Researcher: The target is an acyl carrier protein from Myxococcaceae, possibly just one domain of it.

Target sequence: MISLLASTEGRTSSAYSAEAAQHVGQRSINSVPHVCDIVKLVVKDHSGADFESITPEARLIEDLGMDYLDHIEFIMDLEDTFFIEIPDEEAEKIITVGDACDYVIESLPD

Starting nanobody, numbered sequentially along the chain: QVQLVESGGGLVQPGRSLRLSCAASGYTISNRIIAWYRQAPGKQRELVASINIRGKPLYADSVKGRFTISRDNGKNTVYLQMNSLKPEDTAVYYCNVVGTDYWGQGTQVTVSS

Predicted structure:
Amino acid sequence: MISLLASTEGRTSSAYSAEAAQHVGQRSINSVPHVCDIVKLVVKDHSGADFESITPEARLIEDLGMDYLDHIEFIMDLEDTFFIEIPDEEAEKIITVGDACDYVIESLPD
Amino acid sequence: QVQLVESGGGLVQPGRSLRLSCAASGYTISNRIIAWYRQAPGKQRELVASINIRGKPLYADSVKGRFTISRDNGKNTVYLQMNSLKPEDTAVYYCNVVGTDYWGQGTQVTVSS
Repeated sequence: MISLLASTEGRTSSAYSAEAAQHVGQRSINSVPHVCDIVKLVVKDHSGADFESITPEARLIEDLGMDYLDHIEFIMDLEDTFFIEIPDEEAEKIITVGDACDYVIESLPD
Repeated sequence: QVQLVESGGGLVQPGRSLRLSCAASGYTISNRIIAWYRQAPGKQRELVASINIRGKPLYADSVKGRFTISRDNGKNTVYLQMNSLKPEDTAVYYCNVVGTDYWGQGTQVTVSS
């Protein structure tokens, strides 16, 4: 099973799905959650939300209280943290914590 | 073969310091994000700190201001300086190459009076 097929018609909370983990984790199904652990700490830094409320389904702006500037700074911090590029059109698609995790997982080198 | 070996754990009194090391062999970690996790008895493994390829650290709130993660790419090693240790820091500490299942066997840290 290859790619993030957990979102065949579109993305769902797929960073932790068995299909997404299998695609990313040719090494191990268990390694995908560790990337998202780091993403969640970045979310906490920019939202101030309680860590328990930072679930893959949580929406960064609507549920976790980021405003527009917070979101921009969050995206920049993800780029710095993971040493990746997130173009504006991709950043606009990062609505939930899970969306952020999925993007980072797809962007990391092997 | 890839090995990560943690060392530097021990039994210490509250308020003391320890420095953990994670030495990698068979794998170059200079272009990888490295994390320290810990697992206390009866609890799930939790992220403590991470360090990216440029040396930028990230910390869990519970250790912020007390712990410092650093890397020495020339020695293929990552460190965790743990100051002001508390009983709740008692755990087995593991290092991990983020995005992989490469883990060390762990080093025990026990903070007890």

Modeller: All structures and effects described here are predictions from a structural model, plausible but not verified by measurement.

Researcher: The first round combines Arg32→Tyr in the binder's CDR1 with Leu58→Phe in CDR2. What happens?

Modeller: The pair is predicted to be severely damaging. Originally, Arg32 grazes the target's Pro109 and Asp110, and Leu58 rests against its Leu41. With both mutations, the binder cannot be placed reliably, so neither can be singled out. The starting design remains the current lead.

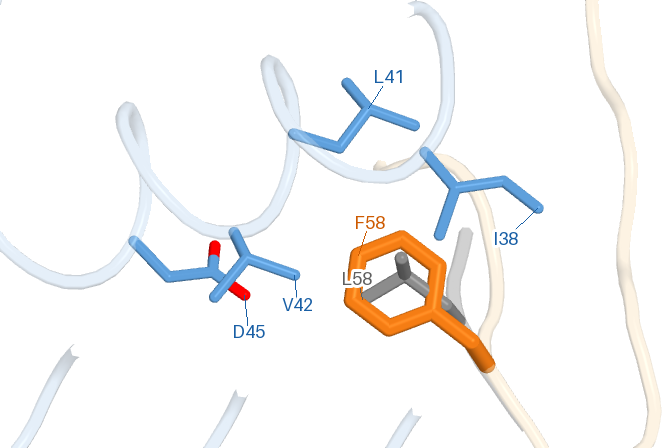
Leu58→Phe near the target's Ile38, Leu41, Val42 and Asp45, with the old side chain gray, the new one orange and target residues blue. Here and below, any dashes link polar atoms that lie close in one sampled model; some don't hold up in repeat predictions, and the text doesn't count them.

Researcher: What about Tyr27→Trp in CDR1?

Modeller: Predicted affinity is lower. Neither ring makes lasting contact with the target, yet the binder repositions, bringing its Asn96 and the backbone of its Gly99 and Thr100 against the target's His34. These contacts don't explain the loss; the larger ring may act indirectly, through the shape of CDR1.

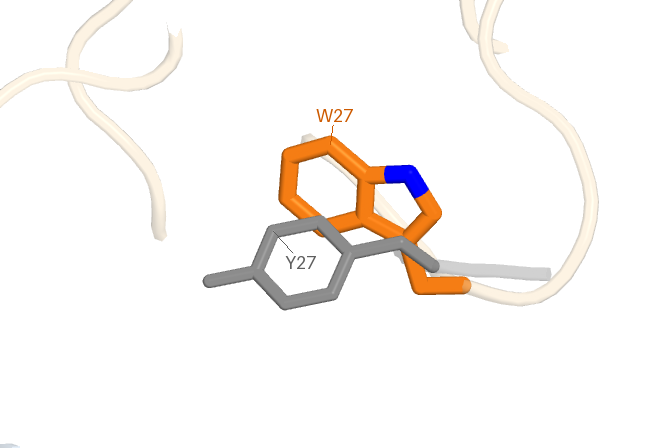
Tyr27→Trp, with the old binder laid onto the new pose and no target residue near enough to draw.

Researcher: And Gly99→Leu in CDR3?

Modeller: That is a predicted loss. Glycine only brushes the target's Ser31 and Val35, whereas leucine leans on Val35 and Leu108. However, the binder moves: its Val98 leaves Val35, and its Asn52 loses a hydrogen bond to the backbone of the target's Thr81. The new hydrophobic contact seems to cost more than it brings.

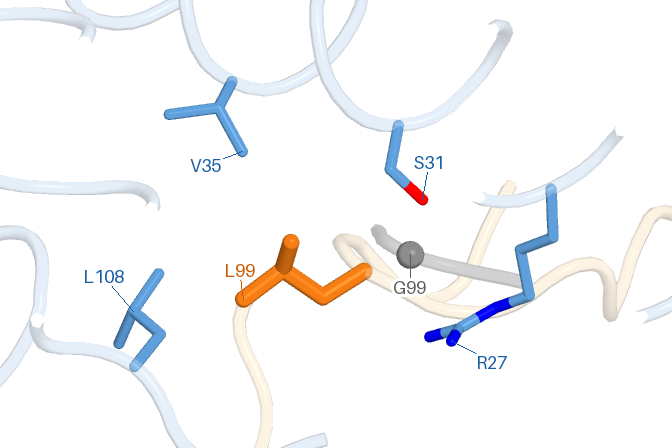
Gly99→Leu beside the target's Arg27, Ser31, Val35 and Leu108.

Researcher: Next come Ser50→Ile and Ile53→Phe together, both in CDR2.

Modeller: Their predicted effect is negative. Position 50 still meets the target's Ile38, and position 53 its Phe83, so the extra bulk finds no new partner. Meanwhile, the binder's Val98 loses the target's Val35. Either mutation could be responsible.

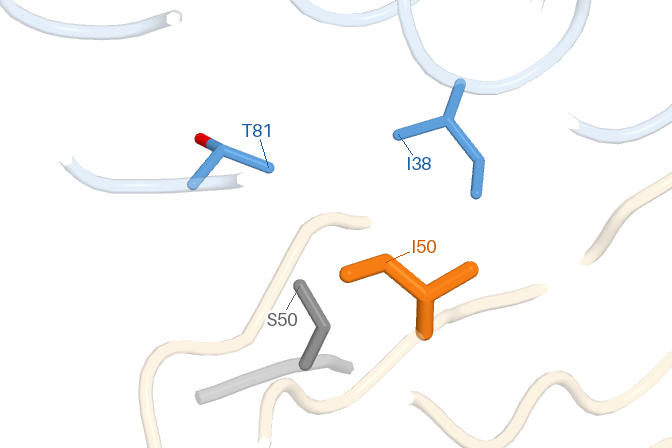
Ser50→Ile with the target's Ile38 and Thr81.

Researcher: How does Leu58→Ile fare?

Modeller: It is predicted to be deleterious. Isoleucine keeps the contact with the target's Leu41 and adds Thr81, but the binder sits differently. The two side chains are equal in size, so branching nearer the backbone may fit less well against this helical surface.

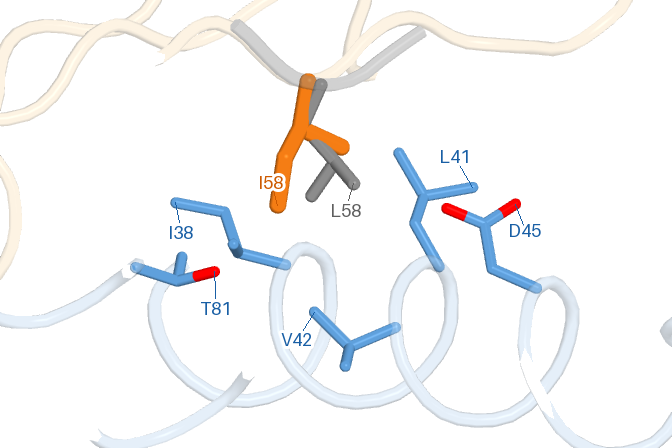
Leu58→Ile among the target's Ile38, Leu41, Val42, Asp45 and Thr81.

Researcher: What does Asn52→Thr do in CDR2?

Modeller: It brings a large predicted loss. Asparagine lies against the target's Thr81 and hydrogen-bonds to the backbone of Asp80 and Thr81. Threonine keeps the touch but loses the bonds. Its hydroxyl probably cannot reach as far as the amide, so being polar is not enough here.

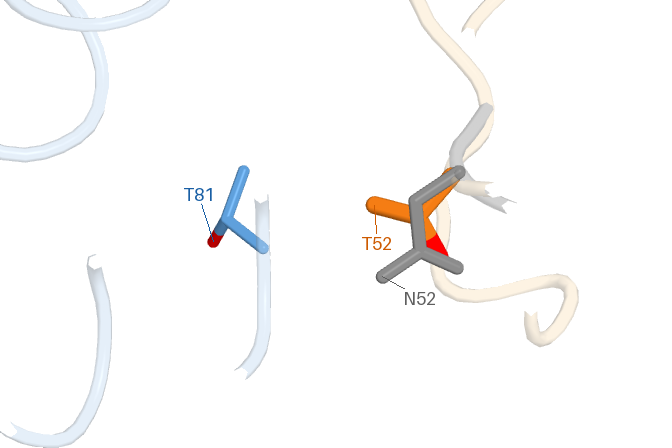
Asn52→Thr beside the target's Thr81, with the old binder laid onto the new pose.

Researcher: And Leu58→Val?

Modeller: Predicted affinity is lower than the current lead's. Valine still touches the target's Leu41, but it is shorter and, like isoleucine, branches close to the backbone. The binder's Asp61 also ends up near the target's Asp45, where the like charges may repel.

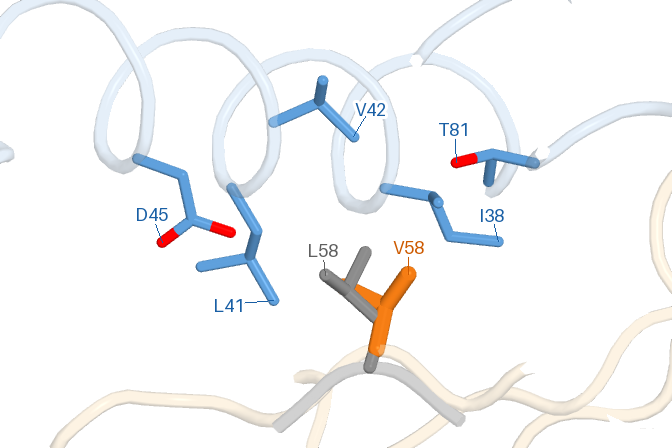
Leu58→Val with the target's Ile38, Leu41, Val42, Asp45 and Thr81.

Researcher: What about Leu58→Phe on its own?

Modeller: The predicted effect is strongly negative. The ring extends beyond the target's Leu41 to Val42 and Thr81, and the binder resettles, with its Arg54 meeting the target's Asp80 and its Asn96 meeting His34. More contact need not mean a better fit: leucine's shape apparently suits this spot best of those tried. This mutation alone could account for the first round's loss, leaving Tyr32's effect unknown.

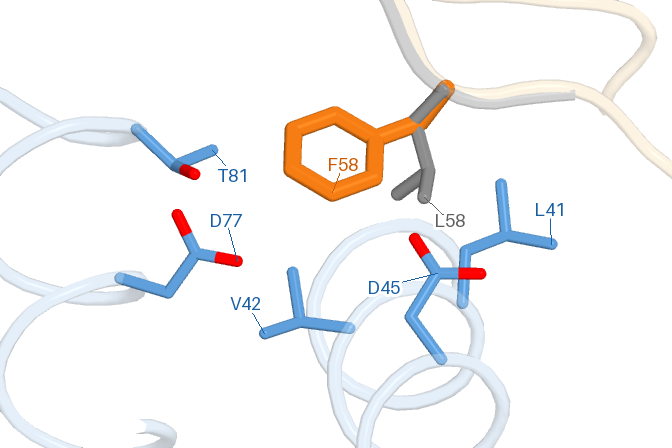
Leu58→Phe near the target's Leu41, Val42 and Thr81, with the old binder laid onto the new pose.

Researcher: The next round is Asn96→Gln, at the base of CDR3.

Modeller: That is predicted to be advantageous. Asparagine hardly reaches the target's His34, while glutamine lies against it and forms a hydrogen bond. The extra methylene probably carries the same amide chemistry just far enough. The Gln96 design becomes the current lead.

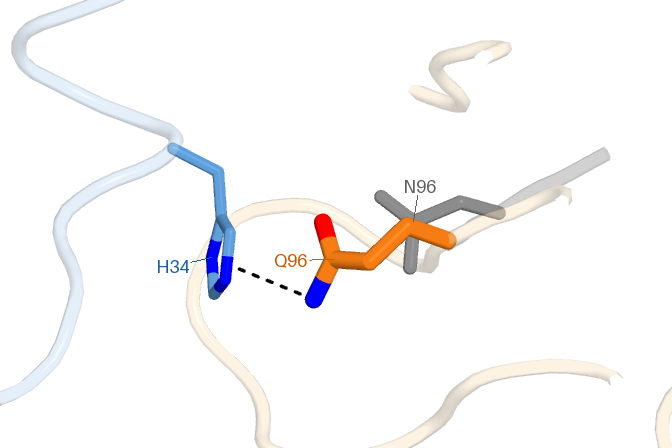
Asn96→Gln beside the target's His34.

Researcher: What follows from Tyr59→Trp in CDR2?

Modeller: It is predicted to be neutral. Both rings only skim the target's Leu41, so the larger one seems to have little to gain or disturb. The current lead keeps tyrosine.

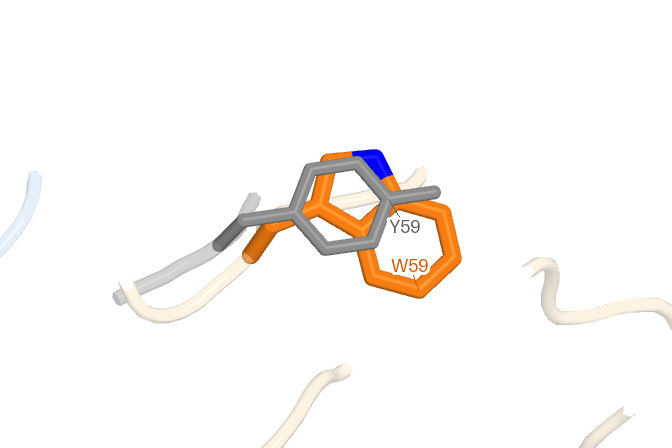
Tyr59→Trp, with no target residue close enough to draw.

Researcher: And Ile53→Lys?

Modeller: The mutation is predicted to be tolerated, with no real change. Lysine rests on the target's Phe83 as isoleucine does, presumably using the hydrocarbon part of its side chain. Its charge finds no partner, and isoleucine stays.

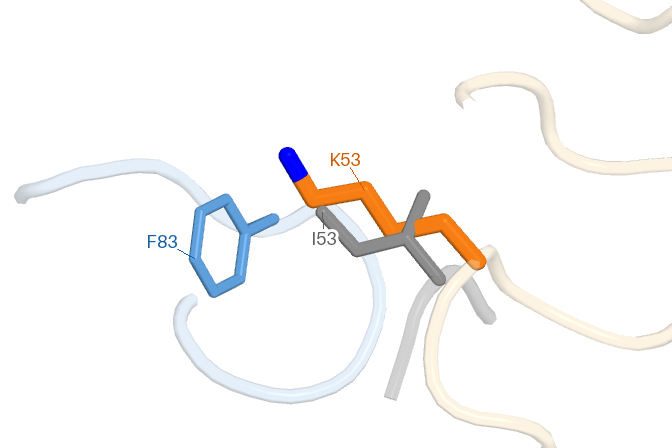
Ile53→Lys next to the target's Phe83.

Researcher: What happens with Arg32→Phe and Gly99→Asn together?

Modeller: Predicted affinity is higher. In the current lead, Arg32 hydrogen-bonds to the backbone of the target's Asp110; phenylalanine instead lies against Pro109 and Asp110, and aromatic rings often pair well with proline. Gly99 has only glancing contacts, but asparagine hydrogen-bonds to the target's Arg27 and to the backbone of Ile105, Leu108 and Pro109, while touching Val35 and Leu108. The binder adjusts, and its Ile33 also reaches Leu108.

An amide both donates and accepts hydrogen bonds, which should suit the exposed backbone where the target's last helix gives way to its tail. This round cannot divide the credit, and both mutations join Gln96 in the current lead.

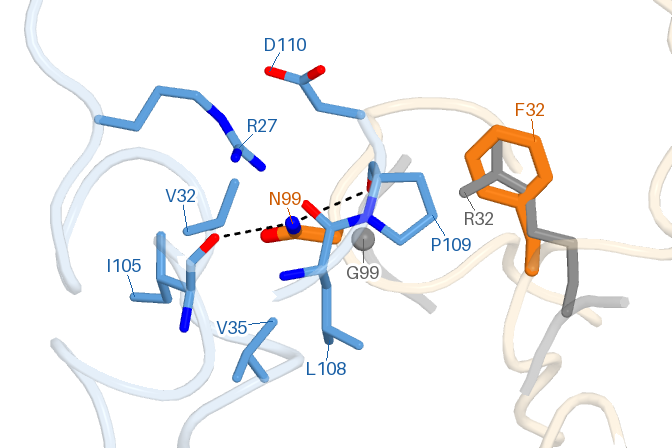
Gly99→Asn and Arg32→Phe with the target's Arg27, Val35, Ile105, Leu108, Pro109 and Asp110.

Researcher: What if the binder then takes Asn99→Ser?

Modeller: That is predicted to be highly deleterious. Serine holds none of asparagine's contacts. The binder reorients, its Phe32 losing the target's Pro109 and its Ile33 losing Leu108, although its Lys56 gains a hydrogen bond to Thr81. As a lone mutation, this suggests that Asn99 anchors the region and that a short hydroxyl cannot replace its amide.

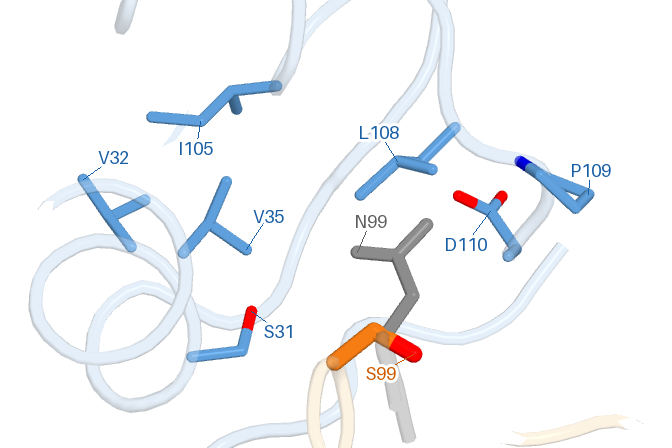
Asn99→Ser near the target's Val35, Ile105, Leu108, Pro109 and Asp110.

Researcher: And Phe32→Leu with Asn99→Trp?

Modeller: Together they give a large predicted loss. Leucine lets go of the target's Pro109 and Asp110. Tryptophan touches Val35, Phe82 and Leu108 but makes none of asparagine's hydrogen bonds. In the altered arrangement, the binder's Leu58 gains Val42, but its Ile33, Tyr37 and Lys56 lose contact with the target's Leu108, His34 and Asp80, respectively. The mutations can't be separated, though the result fits the idea that hydrophobic bulk at 99 is a poor substitute for hydrogen bonding.

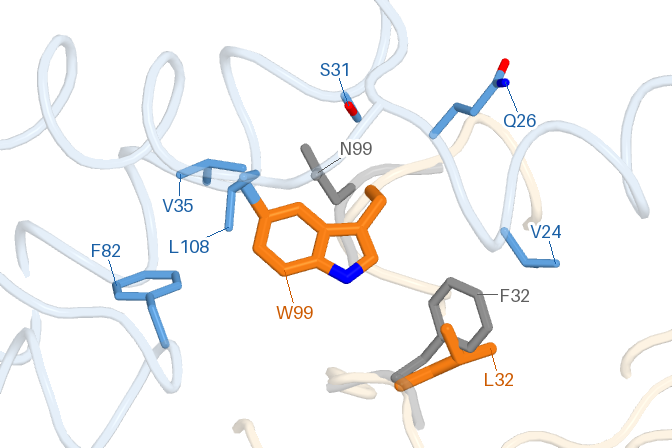
Asn99→Trp and Phe32→Leu near the target's Val35, Phe82 and Leu108, with the old binder laid onto the new pose.

Researcher: What about Asn31→Glu in CDR1 with Thr100→Asn in CDR3?

Modeller: The predicted effect is negative. Asn31 grazes the target's Pro109 and Thr100 rests against Asp110, but neither replacement keeps a stable contact. The binder moves, its Phe32 and Ile33 leaving the target's tail while its Asp61 gains contact with Lys44. Glutamate might be repelled by the acidic tail, or threonine might be needed to hold it; the pair doesn't tell us which, if either.

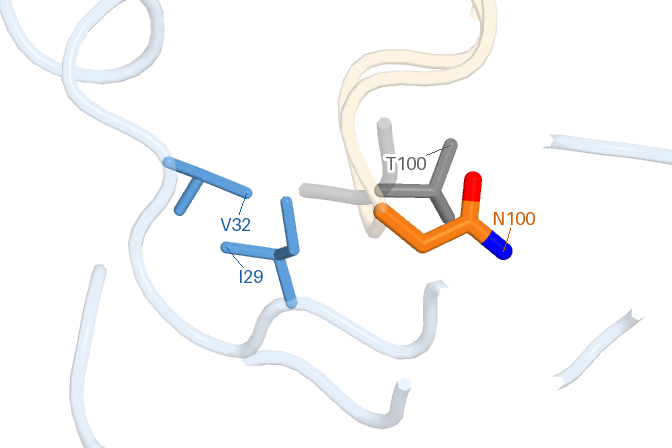
Thr100→Asn with the target's Ile29 and Val32, and the old binder laid onto the new pose.

Researcher: How does Tyr59→Trp behave in the current lead, which now has Phe32 and Asn99?

Modeller: Predicted affinity is essentially unchanged. Either ring still has only marginal contact with the target's Leu41, so Tyr59 stays.

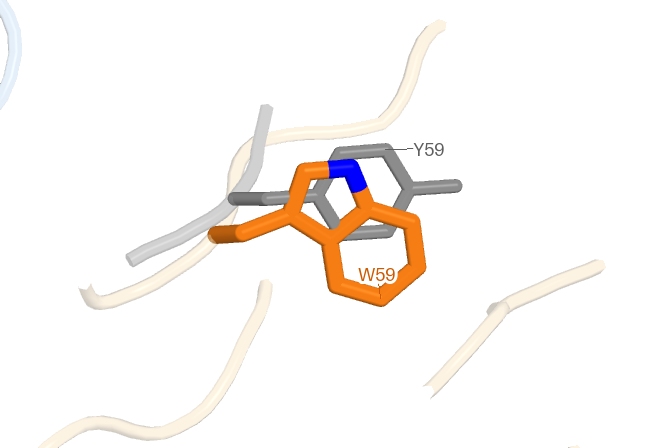
Tyr59→Trp, with no target residue within drawing range.

Researcher: And Ile33→Asn in CDR1?

Modeller: This is predicted to be beneficial. Isoleucine sits against the target's Phe82 and Leu108. Asparagine trades that for a hydrogen bond to the backbone of Phe82, and the binder settles so that its Asn52 lies against Phe82 and Phe83. Satisfying a backbone group, together with that closer fit, plausibly outweighs the lost hydrophobic contact. Asn33 enters the current lead.

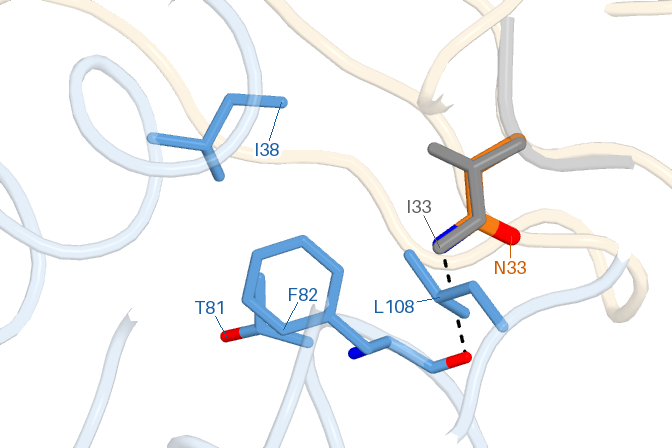
Ile33→Asn among the target's Ile38, Thr81, Phe82 and Leu108.

Researcher: Which design is best overall?

Modeller: The one carrying Arg32→Phe, Ile33→Asn, Asn96→Gln and Gly99→Asn. Its predicted affinity is far higher than the starting design's, and its interface is modelled with confidence.

Final sequence: QVQLVESGGGLVQPGRSLRLSCAASGYTISNFNIAWYRQAPGKQRELVASINIRGKPLYADSVKGRFTISRDNGKNTVYLQMNSLKPEDTAVYYCQVVNTDYWGQGTQVTVSS

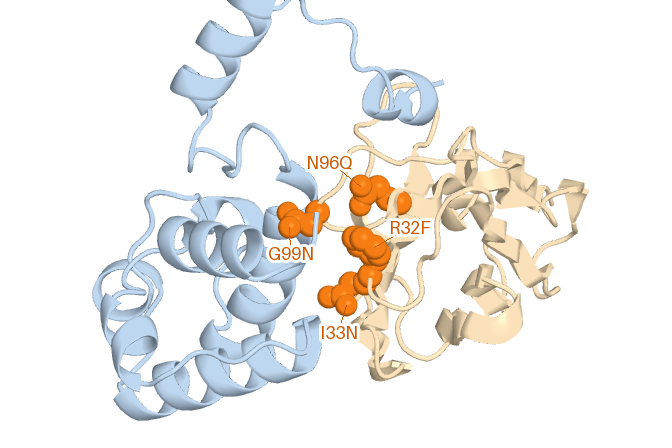
The whole final complex, with the target pale blue, the binder pale orange and side chains that differ from the start as orange spheres.

Researcher: So what does this target want from a binder?

Modeller: The predictions favor amides of the right length around a closely fitted hydrophobic center. The binder's Asn99 bonds to the target's Arg27 and the backbone of Ile105, Leu108 and Pro109. Asn52 and Asn33 bond to the backbone of Asp80 and Phe82, respectively, while His34 calls for the longer Gln96.

In the center, the binder's Leu47, Ser50, Leu58 and Val98 cover the target's Ile38 and Leu41, with leucine preferred at 58. Phe32 and Thr100 lie against the target's tail, though their individual worth is untested. So is that of Tyr37, which bonds to the target's His34 and Asp37, and of the salt bridges from Lys56 to the target's Asp77 and Asp80, Asp61 to its Lys44, and Lys64 to its Asp45. Position 53 accepts lysine and 59 accepts tryptophan, without predicted benefit.

The predictions argue against short hydroxyl side chains at 52 or 99, hydrophobic bulk at 99, tryptophan at 27, and isoleucine, valine or especially phenylalanine at 58. They favor side chains that reach a specific hydrogen-bonding partner over those that simply add bulk.